Changing a minibinder against a plasmid stabilization protein

The target is a plasmid stabilization protein from a Pseudonocardiales bacterium.

Target sequence: MPEVRIERAASKDLKRIGPGPERNRIVAGLRRLAEDAPNLDIKTIAGAVPGWFRLRIGEYRICYYRARHDGPDGPTTIYAVERIVPCGAFDAAAVSLPGQR

Starting binder sequence: QEEEEEEEPLSPRERRRLARLVRRLAARKGLDPKKVSIVRAFKRGKNVYVLFFADPEGYFYRLSAEDLRSGKASSEDLEPDDGSAFFDREKL

Computed backbone of the complex, before any changes:
Amino acid sequence: MPEVRIERAASKDLKRIGPGPERNRIVAGLRRLAEDAPNLDIKTIAGAVPGWFRLRIGEYRICYYRARHDGPDGPTTIYAVERIVPCGAFDAAAVSLPGQR
Amino acid sequence: QEEEEEEEPLSPRERRRLARLVRRLAARKGLDPKKVSIVRAFKRGKNVYVLFFADPEGYFYRLSAEDLRSGKASSEDLEPDDGSAFFDREKL
Repeated sequence: MPEVRIERAASKDLKRIGPGPERNRIVAGLRRLAEDAPNLDIKTIAGAVPGWFRLRIGEYRICYYRARHDGPDGPTTIYAVERIVPCGAFDAAAVSLPGQR
Repeated sequence: QEEEEEEEPLSPRERRRLARLVRRLAARKGLDPKKVSIVRAFKRGKNVYVLFFADPEGYFYRLSAEDLRSGKASSEDLEPDDGSAFFDREKL
């Protein structure tokens, strides 16, 4: 069962957005990602280390990666969210993603 | 102990050692070592935690910090990790 985890930078991004309808839409979109819902607007991120993806939710862009944990209870899929930024901030966020070449 | 210890960076020597171990681990798992990218690695408490991408999925592993520092670690000492050290405790 996939789960969504929030890295520190994305946690700060969510706190900056604050409670409200946009945050609710983002959370709903992340739940759909965890459910492998169809019709999500996902692309790779040009120039970033292969493994980074961008999910579009309205005016926001979510930078995430997918990871596997092979634990004693079997494999687990994690969608790990690094950044949640407005579209105008996406290019800056993308160049700051960990593992840059 | 979510806030007990800070992340500490690896030394250049430790980074080189870890990279060699991770590539060997990847090869044993049937992954292409040339496509391995170490995305994040740090020391916390007694462990080194590493996230690497390959094909291009991410993998979380951990290793004794002492074993890495001393040069006594092998790729078989890398253990799968649940990734919790990389995230806030808050969940959706």

Nothing here is measured, and every structure and every effect on binding is a model's prediction.

1. The first mutant carries V39N and L92W. The binder's strand residue V39 rests on target P98, and its last residue, L92, lies against target I6, V27 and L30. Binding is predicted to be impaired, so the starting design remains the running best. N39 adds a hydrogen bond to the P98 backbone and W92 also reaches target V4, but binder F53 loses touch with target V49 and W52. The local gains may come at the cost of fit elsewhere.

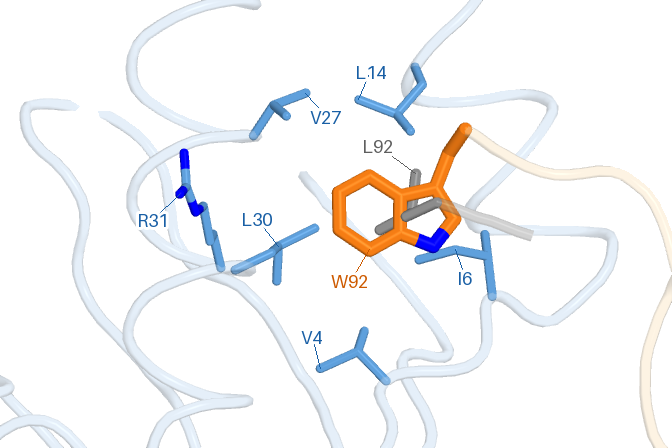
L92W near target V4, I6, V27 and L30, with the old binder laid onto the new pose; the old side chain is gray, the new one orange and target residues blue. These views use one predicted model apiece and draw its polar contacts as dashes; some don't hold up in repeat predictions, and the text doesn't count them.

2. Next come V39W, F53I and G58D, all in binder strands. V39 touches target P98, F53 covers target V49, G51, W52 and Y65, and G58 forms backbone hydrogen bonds with target R66 and R68. Modeling suggests that the binder loses much of its affinity, and the mutant is dropped. No reliable pose emerges. Crowding at P98, loss of the aromatic ring or disturbed strand pairing could each be responsible.

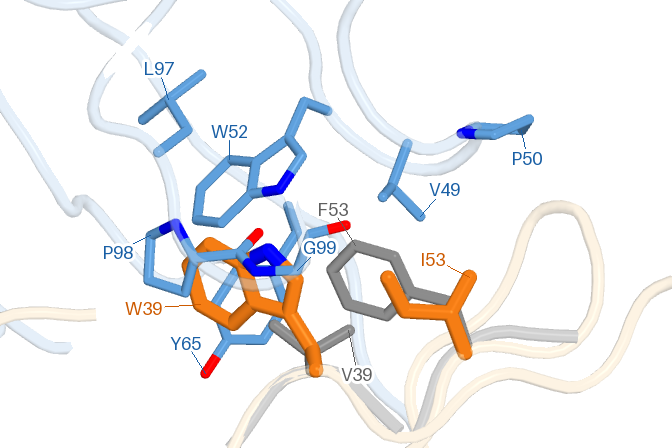
V39W and F53I laid onto the earlier pose, near target V49, W52, Y65 and P98.

3. This mutant combines P56T, F60I and F87E. Binder P56 sits on target P50 and G51, F60 on target Y65, A67 and I78, and F87 on target R5, I6, E7 and A80. The changes are predicted to be about neutral for binding and are not kept. T56 only grazes the target, and I60 retains just A67. E87 forms a salt bridge with target R5, which may offset the lost packing, although it also lies near the like charge of target E3.

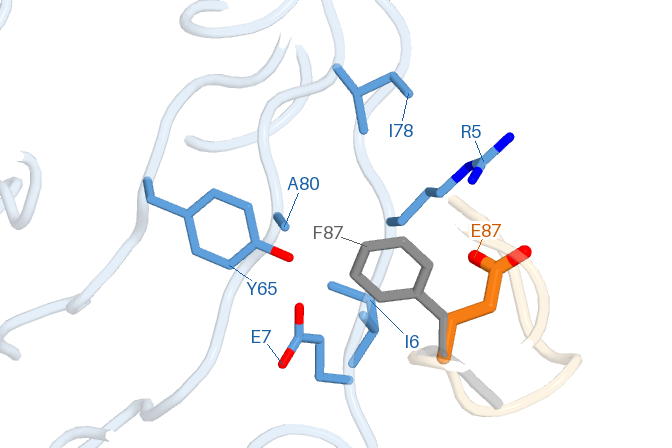
F87E beside target R5, I6, E7 and A80.

4. F53M is paired with D88E. Binder F53 covers the target patch around W52 and Y65. The loop residue D88 pairs its backbone with target I6, forms a salt bridge with R8 and hydrogen-bonds to S11. The model expects the target to be bound far worse than by the running best, which stands. There is no dependable pose to inspect. Methionine is hydrophobic but lacks a flat ring, and glutamate moves the charge outward, so either could spoil the fit.

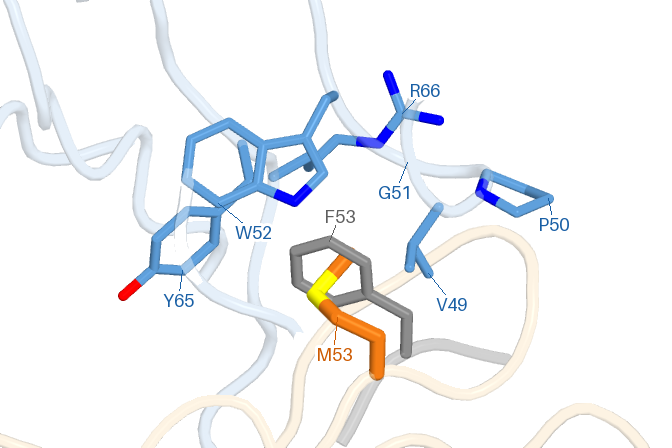
F53M near target V49, G51, W52 and Y65.

5. F53Y and F86H alter the binder's ring on target W52 and Y65 and a loop residue that only brushes target E7. Predicted affinity decreases relative to the running best, and neither change is kept. The pose shifts, leaving Y53 on target P50 and G51 and costing binder R40 its salt bridge with target E7. The added hydroxyl may suit this patch poorly, though H86 could also contribute.

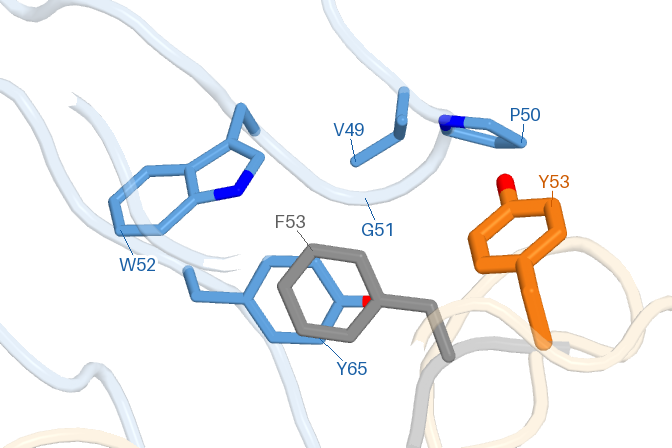
F53Y near target P50, G51, W52 and Y65.

6. The changes are E8I, V48A and D88S. Binder E8 and V48 have no lasting target contact, while D88 engages target I6, R8 and S11. In the model, the binder appears to bind much less tightly, and the mutant is set aside. It has no trustworthy pose. Serine cannot form the R8 salt bridge, but V48A might instead weaken the binder's own sheet.

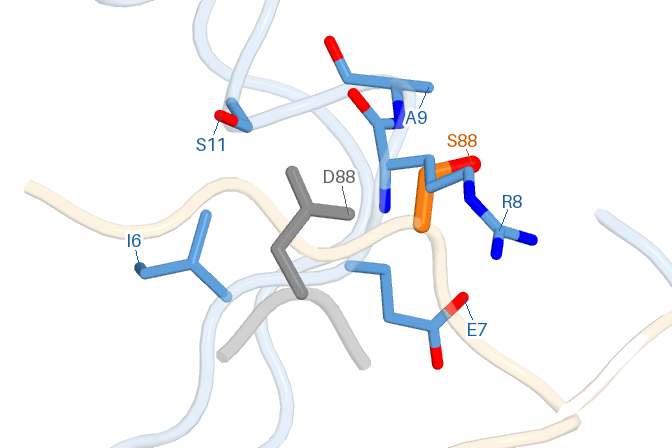
D88S laid onto the earlier pose, near target I6, R8 and S11.

7. F53M returns with D88K, replacing the binder's ring on target W52 and Y65 and its acidic partner for target R8. Predicted binding is greatly impaired, and the running best is unchanged. Again the model cannot settle on a pose. Lysine could repel R8, but the similar result in mutant 4 also casts suspicion on the shared F53M.

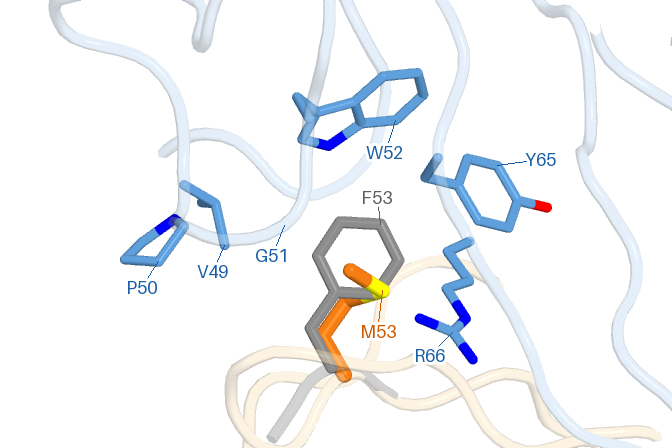
F53M beside target V49, P50, W52 and Y65.

8. D55G, P56E and D88S all fall in binder loops. D55 makes no steady target contact, P56 lies on target P50 and G51, and D88 meets target I6, R8 and S11. Modeling suggests that the binder gains affinity, and this mutant becomes the running best. G55 stays clear of the target, E56 rests on target P50 and F53, and S88 keeps the backbone bond to I6. The D88 salt bridge with R8 thus seems dispensable, and D88S alone is unlikely to explain mutant 6. Glycine and the removal of proline may let the turn settle better, but no single change can be credited.

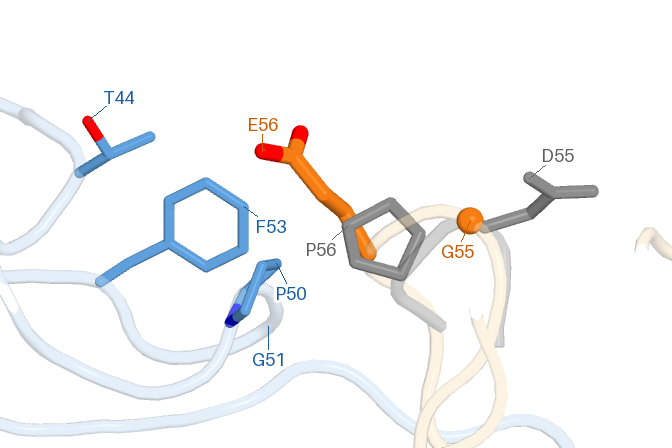
P56E and D55G near target T44, P50, G51 and F53.

9. R40L and L51Q lie in neighboring binder strands. R40 forms salt bridges with target E7 and E82 and leans on P98, while L51 touches target Y65. The changes are predicted to hurt binding severely and are discarded. No credible pose remains. Leucine cannot pair with the two acids, and glutamine puts a polar group against an aromatic ring, so both are plausible causes.

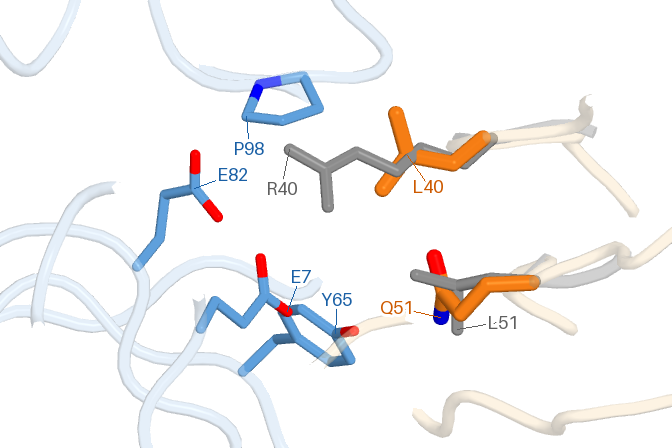
R40L and L51Q near target E7, Y65, E82 and P98.

10. This mutant carries F53R and E57W. In the running best, binder F53 contacts target G51, W52 and Y65, and E57 forms a salt bridge with target R66. The target is expected to be bound far worse than by the running best, so neither change is kept. R53 hydrogen-bonds to the target P50 backbone, W57 spreads over target R66, A67, R68 and T77, and binder F60 loses Y65. The new contacts probably cannot replace the aromatic packing around Y65.

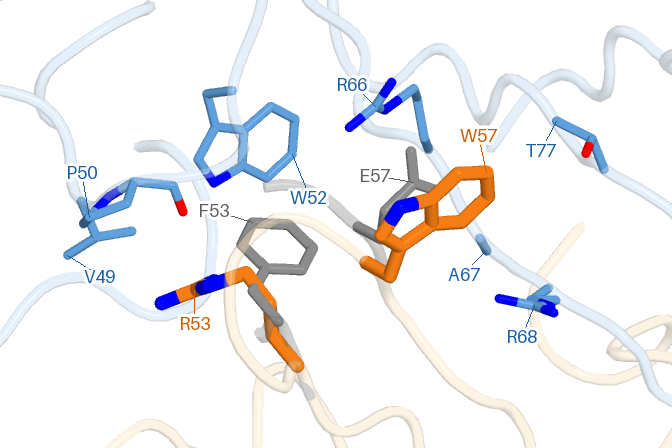
F53R and E57W near target P50, W52, R66 and R68.

11. F53W is combined with Y61F. Binder F53 lies on target G51, W52 and Y65, and the strand residue Y61 just reaches target D70. Computed affinity falls far below that of the running best, which is retained. W53 keeps the old contacts and adds target V49 and P50, while F61 has no steady partner. The contacts do not explain so large a loss, and touching more of the target is evidently no guarantee of a better fit.

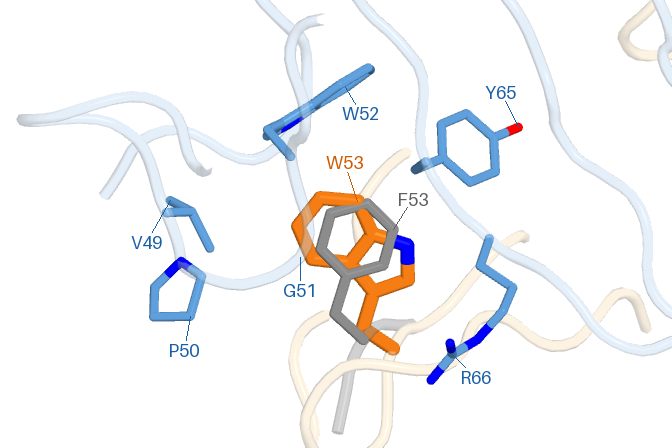
F53W near target V49, P50, W52 and Y65.

12. L51T and F87L each shrink a binder side chain. L51 touches target Y65, and F87 spans target R5, I6, E7, I78 and A80. The modeled binder appears to bind less tightly, and the mutant is dropped. T51 still meets Y65, but L87 no longer reaches I6 or I78. Reduced hydrophobic cover at either site may be the cause.

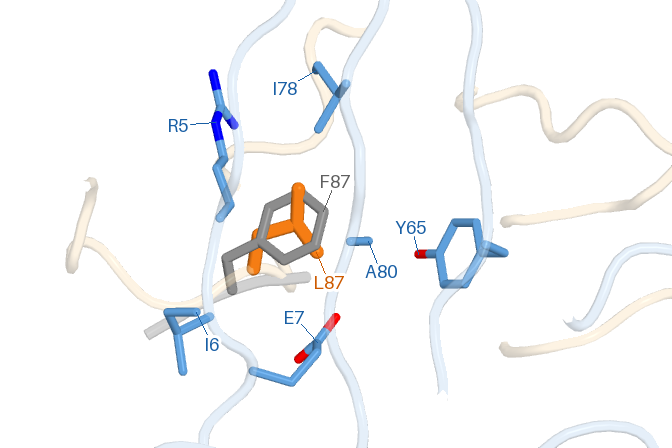
F87L near target R5, I6, I78 and A80.

13. R40L now comes with F60Y and Y61I. Binder R40 bridges target E7 and E82, F60 rests on target Y65, A67 and I78, and Y61 grazes target D70. Binding is predicted to be strongly impaired, and the running best stays. The pose is too uncertain to interpret. Both mutants containing R40L fare very badly, which suggests that its salt bridges matter, though neither isolates the change.

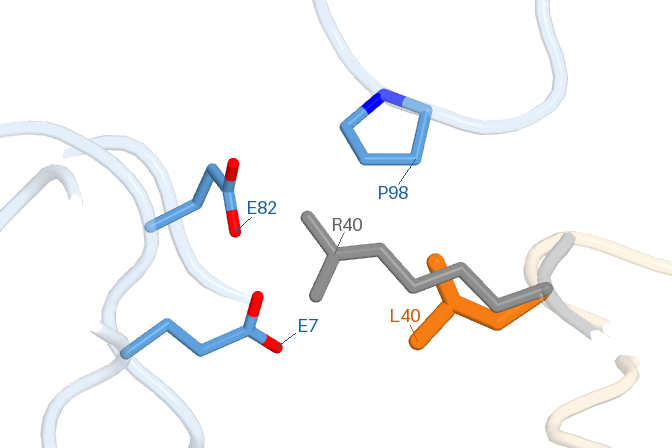
R40L laid onto the earlier pose, near target E7, E82 and P98.

14. The next pair is L51W and L92V. Binder L51 contacts target Y65, and L92 contacts target I6 and L30. Modeling suggests a large loss of affinity, and both changes are discarded. No reliable complex is found. Tryptophan may be too bulky beside Y65, and valine may be too short for its hydrophobic site.

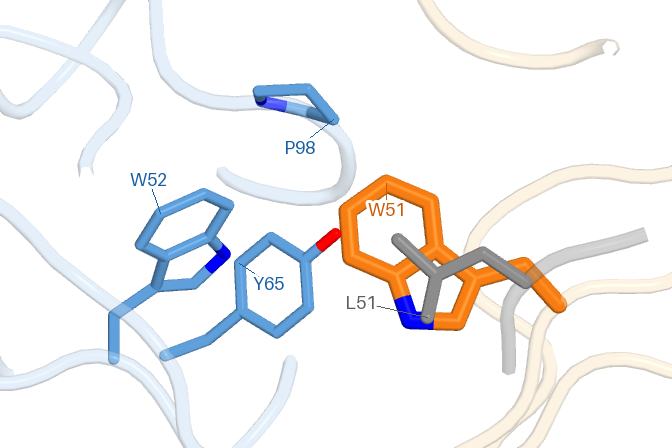
L51W near target W52, Y65 and P98.

15. K29R and S37R introduce arginines into the binder. The helix residue K29 forms a salt bridge with target D70, and the strand residue S37 lightly touches target V49. The changes are predicted to be roughly neutral for binding and are not carried forward. R29 preserves the salt bridge, and R37 lies against V49. Either positive side chain seems able to serve D70.

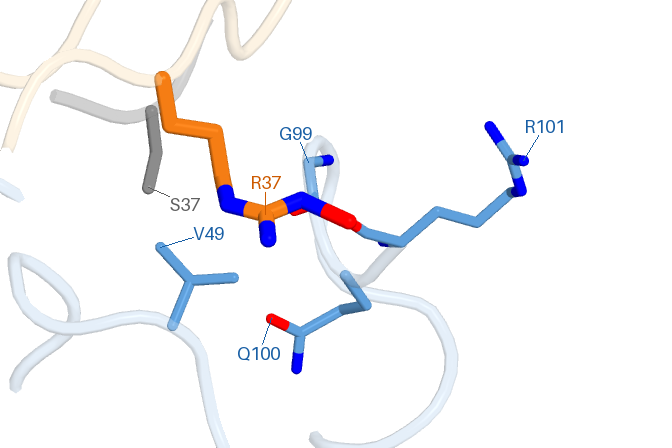
S37R near target V49, G99, Q100 and R101.

16. This mutant carries A19E and E57I. Binder A19 sits in the helix without steady target contact, and E57 forms a salt bridge with target R66. The model expects the target to be bound better than by the running best, so both changes are carried forward. E19 remains off the interface, I57 only skims target R66 and R68, and binder E90 gains a salt bridge with target K15. Isoleucine favors strands and might steady the backbone pairing at neighboring G58, but the contacts do not show which change helps.

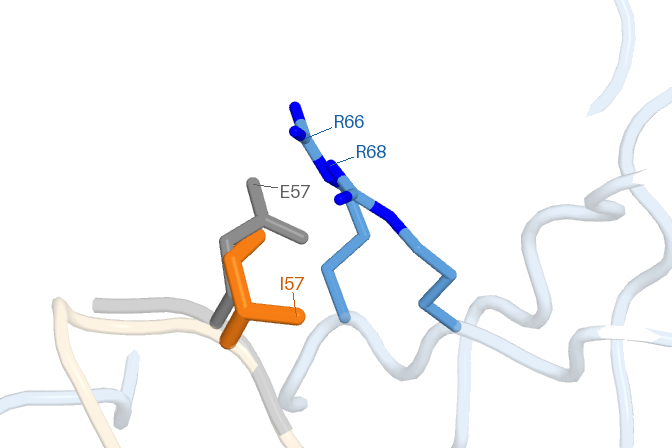
E57I near target R66 and R68.

17. The changes are Y59L and E90Y. The binder's strand residue Y59 lies along target R68, and E90 in its tail hydrogen-bonds to target S11 and pairs with K15. Predicted affinity decreases relative to the running best, and the mutant is dropped. L59 still touches R68, while Y90 trades its polar contacts for packing on target I6 and L14. That exchange may be unfavorable, as may the loss of a ring against the arginine.

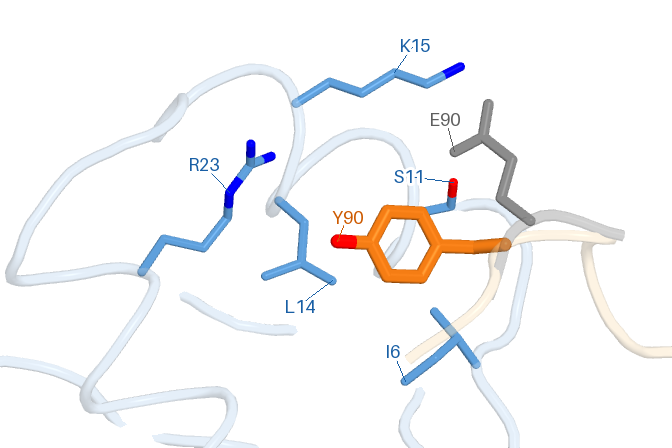
E90Y near target I6, S11, L14 and K15.

18. L51T, F86Y and L92W are combined. Binder L51 meets target Y65, F86 brushes target E7 and R8, and L92 sits on target V4, I6 and L30. In the prediction, the binder appears to bind less tightly, so none is kept. T51 and Y86 keep the same partners, and W92 adds target V27. These contacts offer no clear explanation, though L51T and L92W have each appeared in an earlier mutant predicted to be weaker.

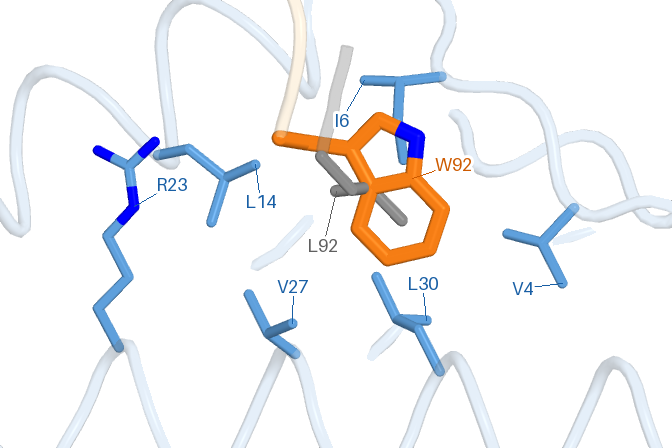
L92W near target V4, I6, V27 and L30.

19. F53W is joined by D81R and D82N. Binder F53 covers target G51, W52 and Y65, while in a binder loop D81 makes a hydrogen bond involving the backbone with target H69, and D82 rests against that histidine. Predicted binding is severely impaired, and the mutant is not kept. No convincing pose is obtained. Tryptophan is again suspect, although removing two negative charges beside H69 may also matter.

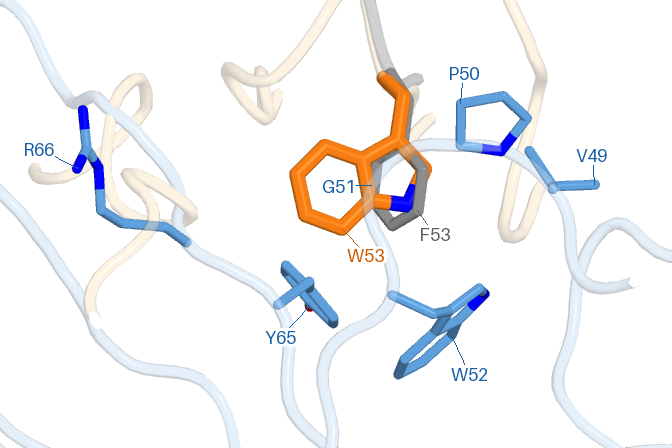
F53W laid onto the earlier pose, near target V49, G51, W52 and Y65.

The best design overall is mutant 16, which carries A19E, D55G, P56E, E57I and D88S. It is predicted to bind far better than the starting design, with a confidently modeled interface.

Final binder sequence: QEEEEEEEPLSPRERRRLERLVRRLAARKGLDPKKVSIVRAFKRGKNVYVLFFAGEIGYFYRLSAEDLRSGKASSEDLEPDDGSAFFSREKL

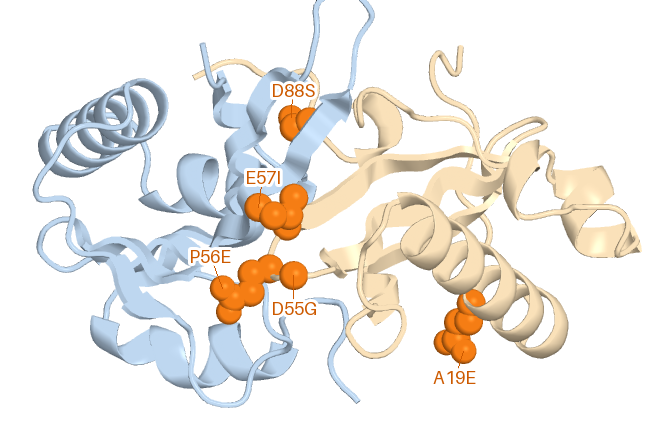
The final complex, with the target pale blue, the binder pale orange and side chains that differ from the start shown as orange spheres.

The predictions favor a binder that pairs its backbone with the target at two places, through G58 with target R66 and R68 and through position 88 with target I6. Around target W52 and Y65 they favor phenylalanine at binder position 53 and leucine at 51. Every mutant altering either fares worse, though always alongside other changes. Binder F60 and F87 add packing, but their joint replacement is tolerated in one mutant.

Among polar contacts, the predictions favor binder R40 against target E7 and E82, a positive side chain at 29 for target D70, and E90 for target S11 and K15. Binder L92 suits the hydrophobic site at target V4, I6 and L30. The room for improvement appears to lie around binder positions 55 to 57 and perhaps 88, where both gains involve giving up a salt bridge. The predictions argue against replacing F53 or L51, removing the charge at 40, resizing L92, or choosing a large side chain simply because it touches more of the target.